# Varying a nanobody against a DUF4288 domain-containing protein

Target, a DUF4288 domain-containing protein from Gammaproteobacteria: MFWVIDTKVKVLPQSSLPQDGSTFYFGRSIVPDESRENAVARLTATLEEDFMLVEEVSRVATYDSQQWDTEADEDYETKESYEEARQTGGIVFGCFASELSMED

Starting nanobody, numbered sequentially along its chain: EVQLVESGGGVVQPGGSLRLSCAASGFTISRSQLYWYRQAAGIERELIASIDGYGRTHYVDSVKGRFTISRDNSENTMYLQMNSLRAEDTGLYYCAAFVGRNENEEPFRTYWGQGTLVTVSS

In silico complex, binder last:
Amino acid sequence: MFWVIDTKVKVLPQSSLPQDGSTFYFGRSIVPDESRENAVARLTATLEEDFMLVEEVSRVATYDSQQWDTEADEDYETKESYEEARQTGGIVFGCFASELSMED
Amino acid sequence: EVQLVESGGGVVQPGGSLRLSCAASGFTISRSQLYWYRQAAGIERELIASIDGYGRTHYVDSVKGRFTISRDNSENTMYLQMNSLRAEDTGLYYCAAFVGRNENEEPFRTYWGQGTLVTVSS
């Protein structure tokens, strides 16, 4: 089972994610797991290893190819991440958009 | 092997323009978070522009309205169009890419170019 998880993270200075002065960043990740709660916990722990502290989980849904079938960039990214997660069996991260880049 | 190679730097007079390129190899930029940094002598490297995988951009105030970041996914290349250049824009310009794909590889990694020099002087 593959979970589509949207997060708001606080990125600390030690993170490898290049920072633009934003406090919060937003990303969508695919987590292969049988349990919703375990999927969220694994994602949270993995992000924290790179100093990306989860402040909010705004979406948790199972991947369904019919839900993500538009030509929108977010749907394309989600489909690519799903295919990689299916092939590798691991968590796959999309882009983390900064709050400032979303305002521009 | 992942590489980023900047080009397009040079000497230009104030008010002039330059277009920098950052050619990527060993990974596909289409889903990468991409950045331009600059470093003037005696100053720490500063982020000046970014573009995410959705094409959203951010600029620091000192370059906003003068610089434009863009990407061409078919050529696997990022660009920085620099207009209305000023003496304070002089410095070494670096591109960077944040490439974090999955937990079975190192999940978060930033790659850096070696830089291209921009000199704005009369």

All structures and binding effects here are computed predictions that only experiments could confirm.

## Round 1: Y54→F

Y54→F, in the binder's CDR2, leaves predicted affinity about the same. Phenylalanine still rests against the target's D73, E74 and E77, but lacks the hydroxyl that hydrogen-bonds to E77. That bond seems to add little here, and the starting design remains the incumbent.

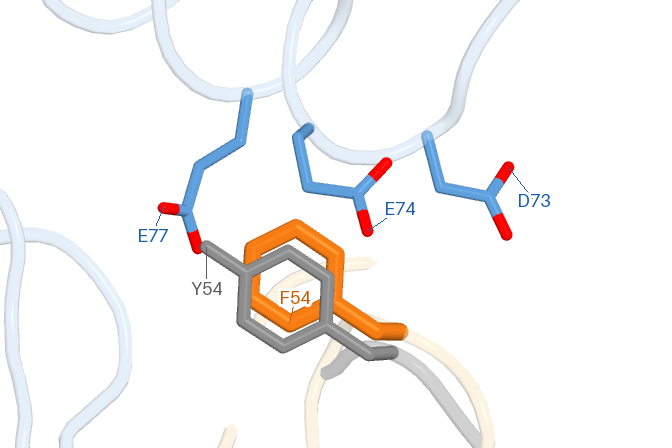
Y54→F beside target D73, E74 and E77, with the old side chain gray, the new one orange and target residues blue. In every panel, a dashed line is a polar contact in that particular model; some don't hold up in repeat predictions, and the text doesn't count them.

## Round 2: H58→Y

H58→Y, also in CDR2, is predicted to be harmless but no help, so it is not kept. Tyrosine retains histidine's contacts with target D20, L100 and S101 while losing the hydrogen bond to target D104.

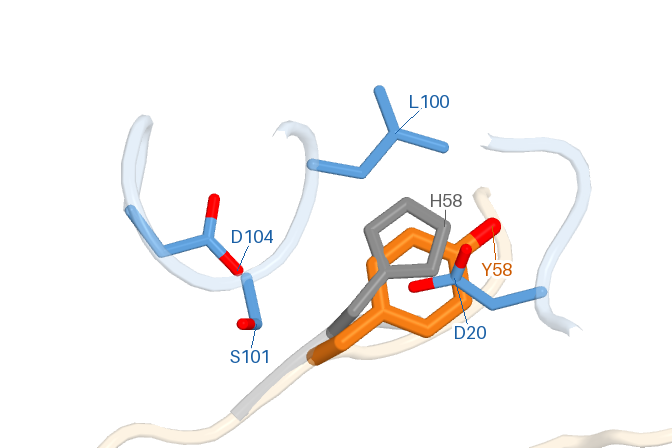
H58→Y among target D20, L100, S101 and D104.

## Round 3: S30→R + Q33→I

With S30→R + Q33→I in CDR1, the nanobody is predicted to bind better and becomes the incumbent. Serine had no steady contact, whereas R30 forms a salt bridge with target E80, taking over from the binder's R31. I33 gives up glutamine's contact with target C95 and its hydrogen bond to the backbone of target F96, but offers F96 a nonpolar neighbor. Either change could account for the gain.

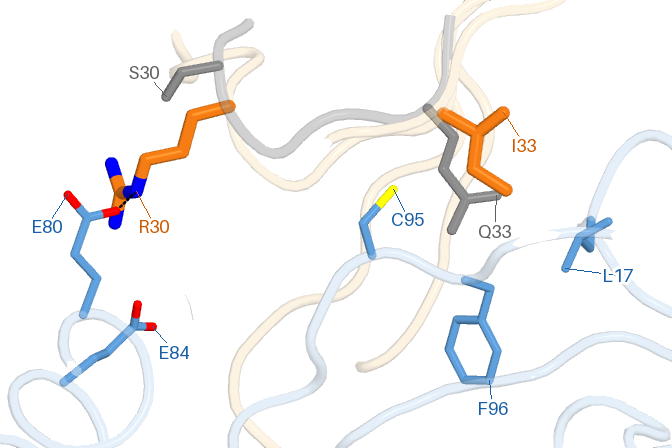
S30→R + Q33→I with target E80, E84, C95 and F96.

## Round 4: F98→L

F98→L in CDR3 sharply decreases predicted affinity. Phenylalanine spans target S16, L17, P18 and F96, while leucine reaches only L17 and P18. The binder's Y35 and T110 also lose their hydrogen bonds to the target's S16–P18 loop. The broad ring probably fills a space that leucine cannot, helping to seat its neighbors.

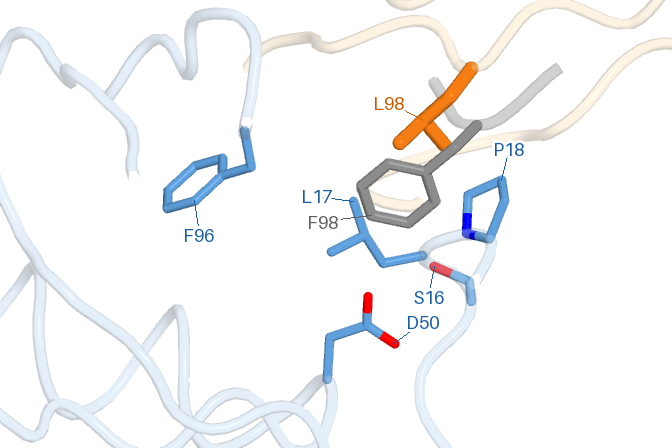
F98→L with target S16, L17, P18 and F96.

## Round 5: R31→V + I33→F

The CDR1 pair R31→V + I33→F is expected to hurt. Valine touches target D73, Y76 and E77, but cannot replace arginine's salt bridge to E84 or its hydrogen bond to the F93 backbone. F33 extends beyond target F96 to C95 and A97, while binder R30 switches from target E80 to D73. Removing a positive charge beside an acidic surface is a plausible cost, though the larger ring could also be responsible.

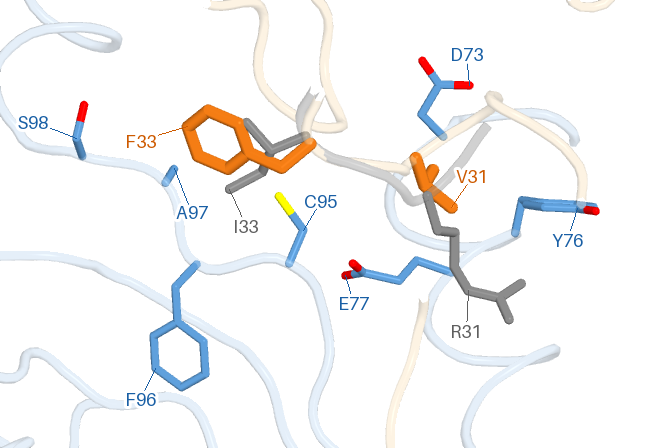
R31→V + I33→F near target D73, Y76, E77 and F96, with the old binder laid onto the new pose.

## Round 6: G53→L + R109→S

Predicted affinity decreases with G53→L + R109→S. In CDR2, leucine presses against target E77 and C95, where glycine only grazed C95. In CDR3, serine gives up arginine's faint contact with target S16. Elsewhere, the salt bridge from binder R30 to target E80 disappears. Bulk at position 53 may displace nearby residues, but the two changes cannot be separated here.

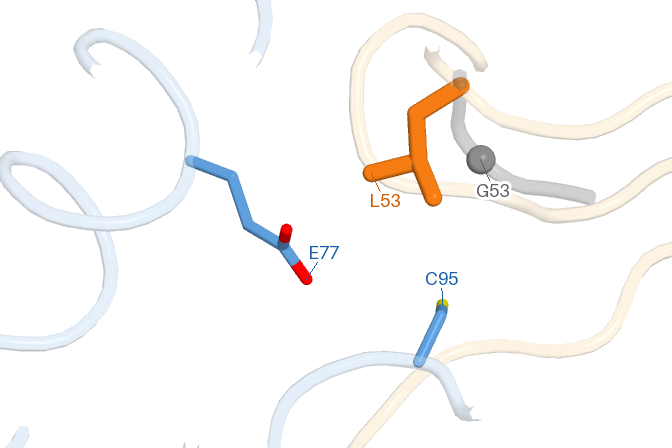
G53→L next to target E77 and C95.

## Round 7: S32→D

S32→D in CDR1 makes little difference to predicted binding, and the round 3 design stays the incumbent. Serine only brushes target C95, and aspartate finds no steady partner, so the new charge seems to have little to act on.

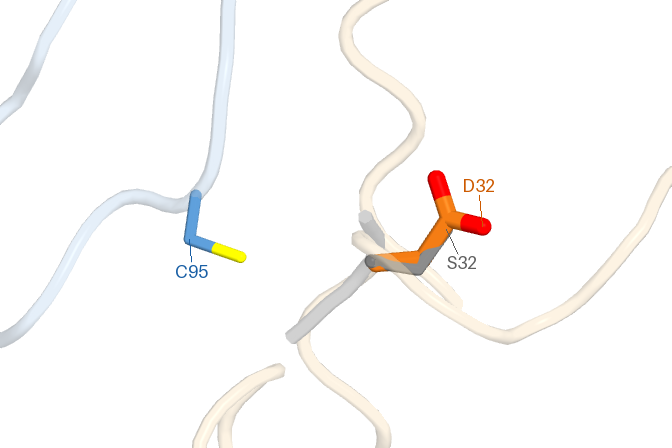
S32→D near target C95.

## Round 8: R101→G

R101→G in CDR3 increases predicted affinity and is carried forward. In the incumbent, arginine merely skims target I91 and F93. Glycine makes a backbone-to-backbone hydrogen bond with F93, and the binder's N102 and P107 settle against target V92 and F93, respectively. Arginine makes the same bond in round 7 without a gain, so the benefit may come from a closer fit of the whole loop once the long side chain is gone.

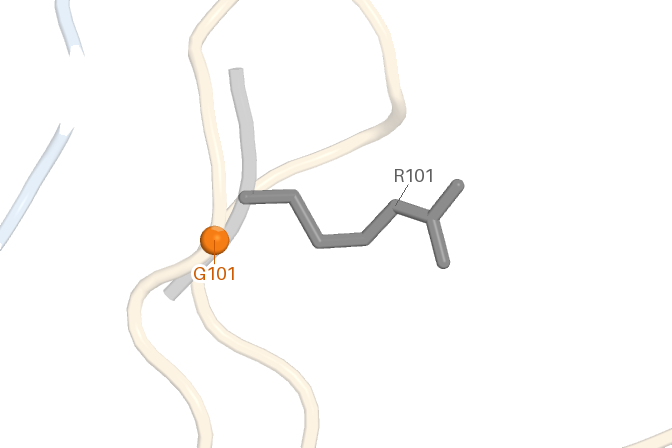
R101→G, with no target residue close enough to be drawn.

## Round 9: S32→F

S32→F is predicted to be very harmful. Like serine, phenylalanine hardly reaches target C95, so its own contacts do not explain the result. Farther away, binder Y35 loses its hydrogen bond to target P18 and binder F98 leaves target S16, suggesting that the ring indirectly disturbs the fit.

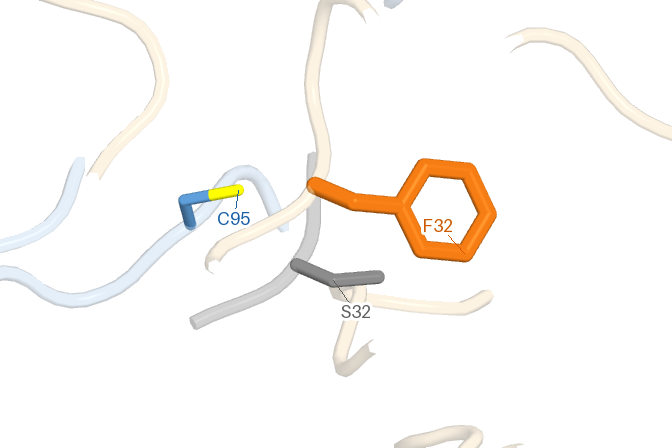
S32→F near target C95.

## Round 10: G53→F

The G53→F variant is predicted to bind worse. The ring gains contact with target D75, Y76, C95 and F96, but the adjacent binder residue Y54 loses its contact with target E74 and its hydrogen bond to E77. Together with round 6, this suggests that a large side chain here rearranges more than its new contacts can repay.

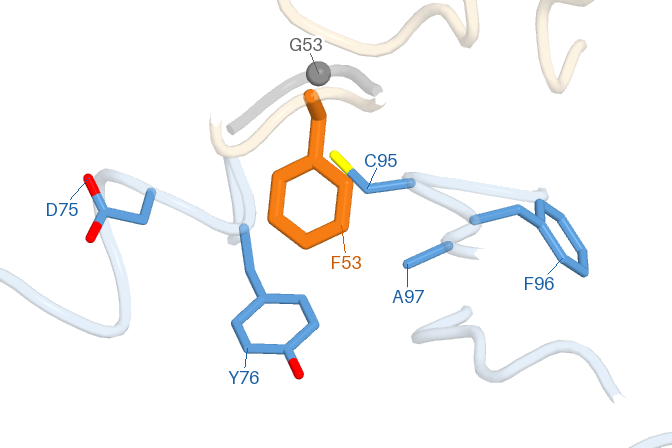
G53→F among target D75, Y76, C95 and F96.

## Round 11: H58→Y

Made on the current incumbent, H58→Y is expected to hurt. As in round 2, tyrosine keeps the contacts with target D20, L100 and S101 and drops the hydrogen bond to D104. That bond may matter more in this background, although the contacts do not show why.

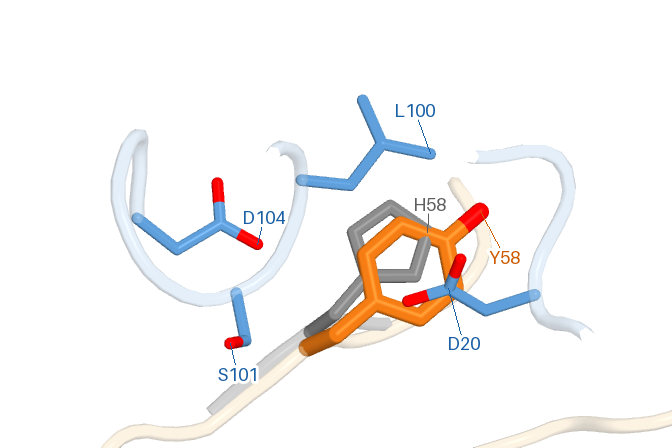
H58→Y with target D20, L100, S101 and D104.

## Round 12: T110→S

T110→S in CDR3 brings a large decrease in predicted affinity. Serine still touches target P18, but the hydrogen bond to the backbone of target S16 is lost, as is the bond from binder F108's backbone to S16. Both side chains carry a hydroxyl, so threonine's extra methyl group probably helps hold it in a bonding orientation.

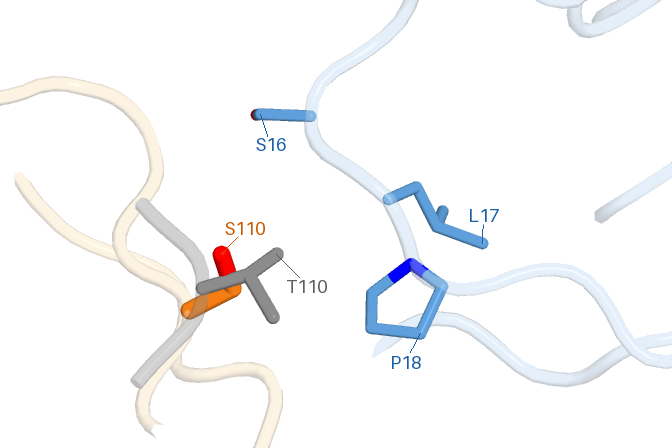
T110→S beside target S16, L17 and P18.

## Round 13: Y54→F + G101→R

Combining Y54→F + G101→R is predicted to be harmful. F54 loses the hydrogen bond to target E77 and moves from D73 and E74 toward D75, Y76, C95 and A97. R101 loses glycine's backbone bond to target F93. Undoing round 8 is the likelier cause, since Y54→F alone is neutral in round 1, but the ring's new position may contribute.

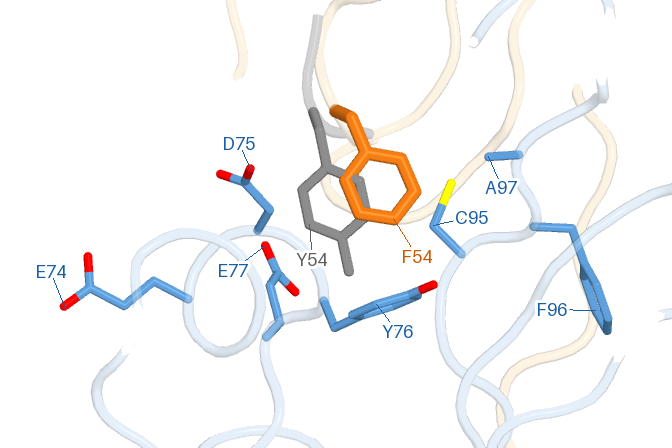
Y54→F among target E74, D75, Y76, E77, C95 and A97.

## Round 14: R56→L + T110→Y

With R56→L + T110→Y, the nanobody is predicted to bind far worse. In CDR2, leucine preserves arginine's contacts with target S101 and M102. Y110 stays against target P18 but lacks the hydrogen bond to the S16 backbone. The resemblance to round 12 points toward position 110, without ruling out a cost from removing R56's charge.

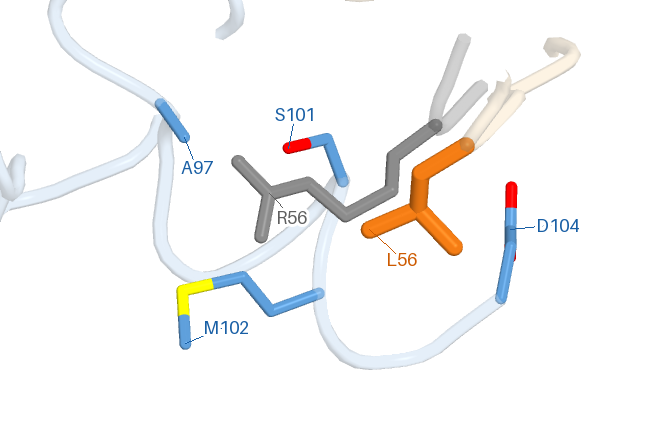
R56→L near target A97, S101, M102 and D104.

## Round 15: G100→P

G100→P in CDR3 is expected to help, and this variant becomes the incumbent. Glycine made only glancing contact with target F93, whereas proline lies against F93, G94 and F96. Its compact, nonpolar ring suits this aromatic patch and may also steady the loop by restricting its backbone.

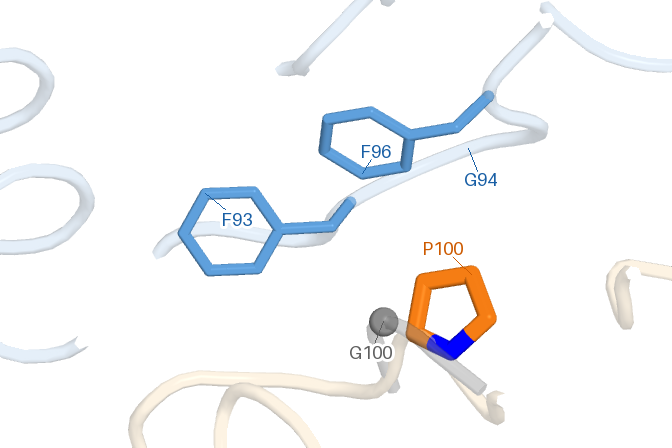
G100→P against target F93, G94 and F96.

## Round 16: P100→F + F108→V

The CDR3 changes P100→F + F108→V decrease predicted affinity steeply. F108 covered target L47, D50, M52, F93 and F96, of which valine keeps only D50. F100 reaches target L47 and M52 as well as F93 and F96, yet moving the aromatic ring apparently does not compensate. Losing proline, shrinking position 108 or both could be responsible.

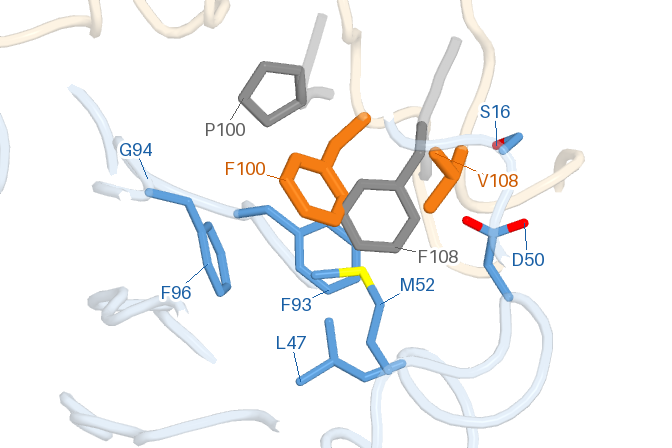
P100→F + F108→V with target L47, D50, M52, F93 and F96.

## The design with S30→R + Q33→I + G100→P + R101→G

The round 15 design is the best of the series and is predicted to bind far better than the starting nanobody.

Its sequence: EVQLVESGGGVVQPGGSLRLSCAASGFTIRRSILYWYRQAAGIERELIASIDGYGRTHYVDSVKGRFTISRDNSENTMYLQMNSLRAEDTGLYYCAAFVPGNENEEPFRTYWGQGTLVTVSS

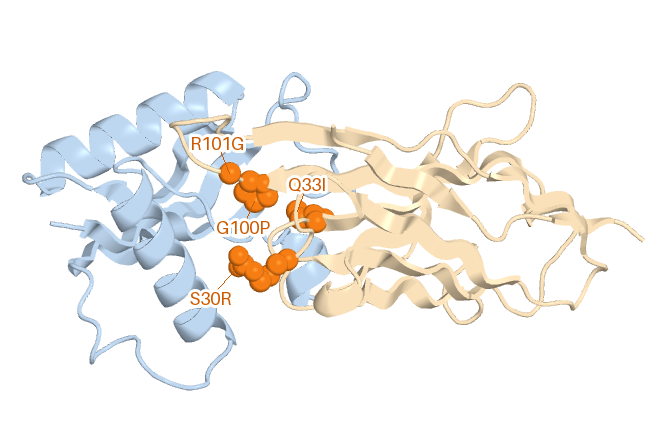
The final complex, with the target pale blue, the binder pale orange and side chains that differ from the start as orange spheres.

## What this target wants from a binder

The predictions favor nonpolar side chains around the target's F93 and F96: isoleucine at binder position 33, proline at 100 and phenylalanine at 108. Glycine at 101 appears to help CDR3 lie close and bond to the target's backbone. Binder E103 continues that pairing at target I91 and forms a salt bridge with R42, though no round tests it.

At the target's S16–P18 loop, the predictions strongly favor the aromatic ring of binder F98 and the branched, hydroxyl-bearing T110, as even conservative replacements are costly. Facing the acidic target residues E80 and E84, they favor designs with arginine at binder positions 30 and 31. The evidence for positions 30, 31, 33 and 108 comes only from paired changes.

Histidine is the safer choice at binder position 58, where it bonds to target D104, while the hydroxyl of binder Y54 is dispensable in at least one background. The predictions argue against shrinking binder F98 or T110 and against adding bulk at positions 32 and 53, even when a larger side chain touches more of the target.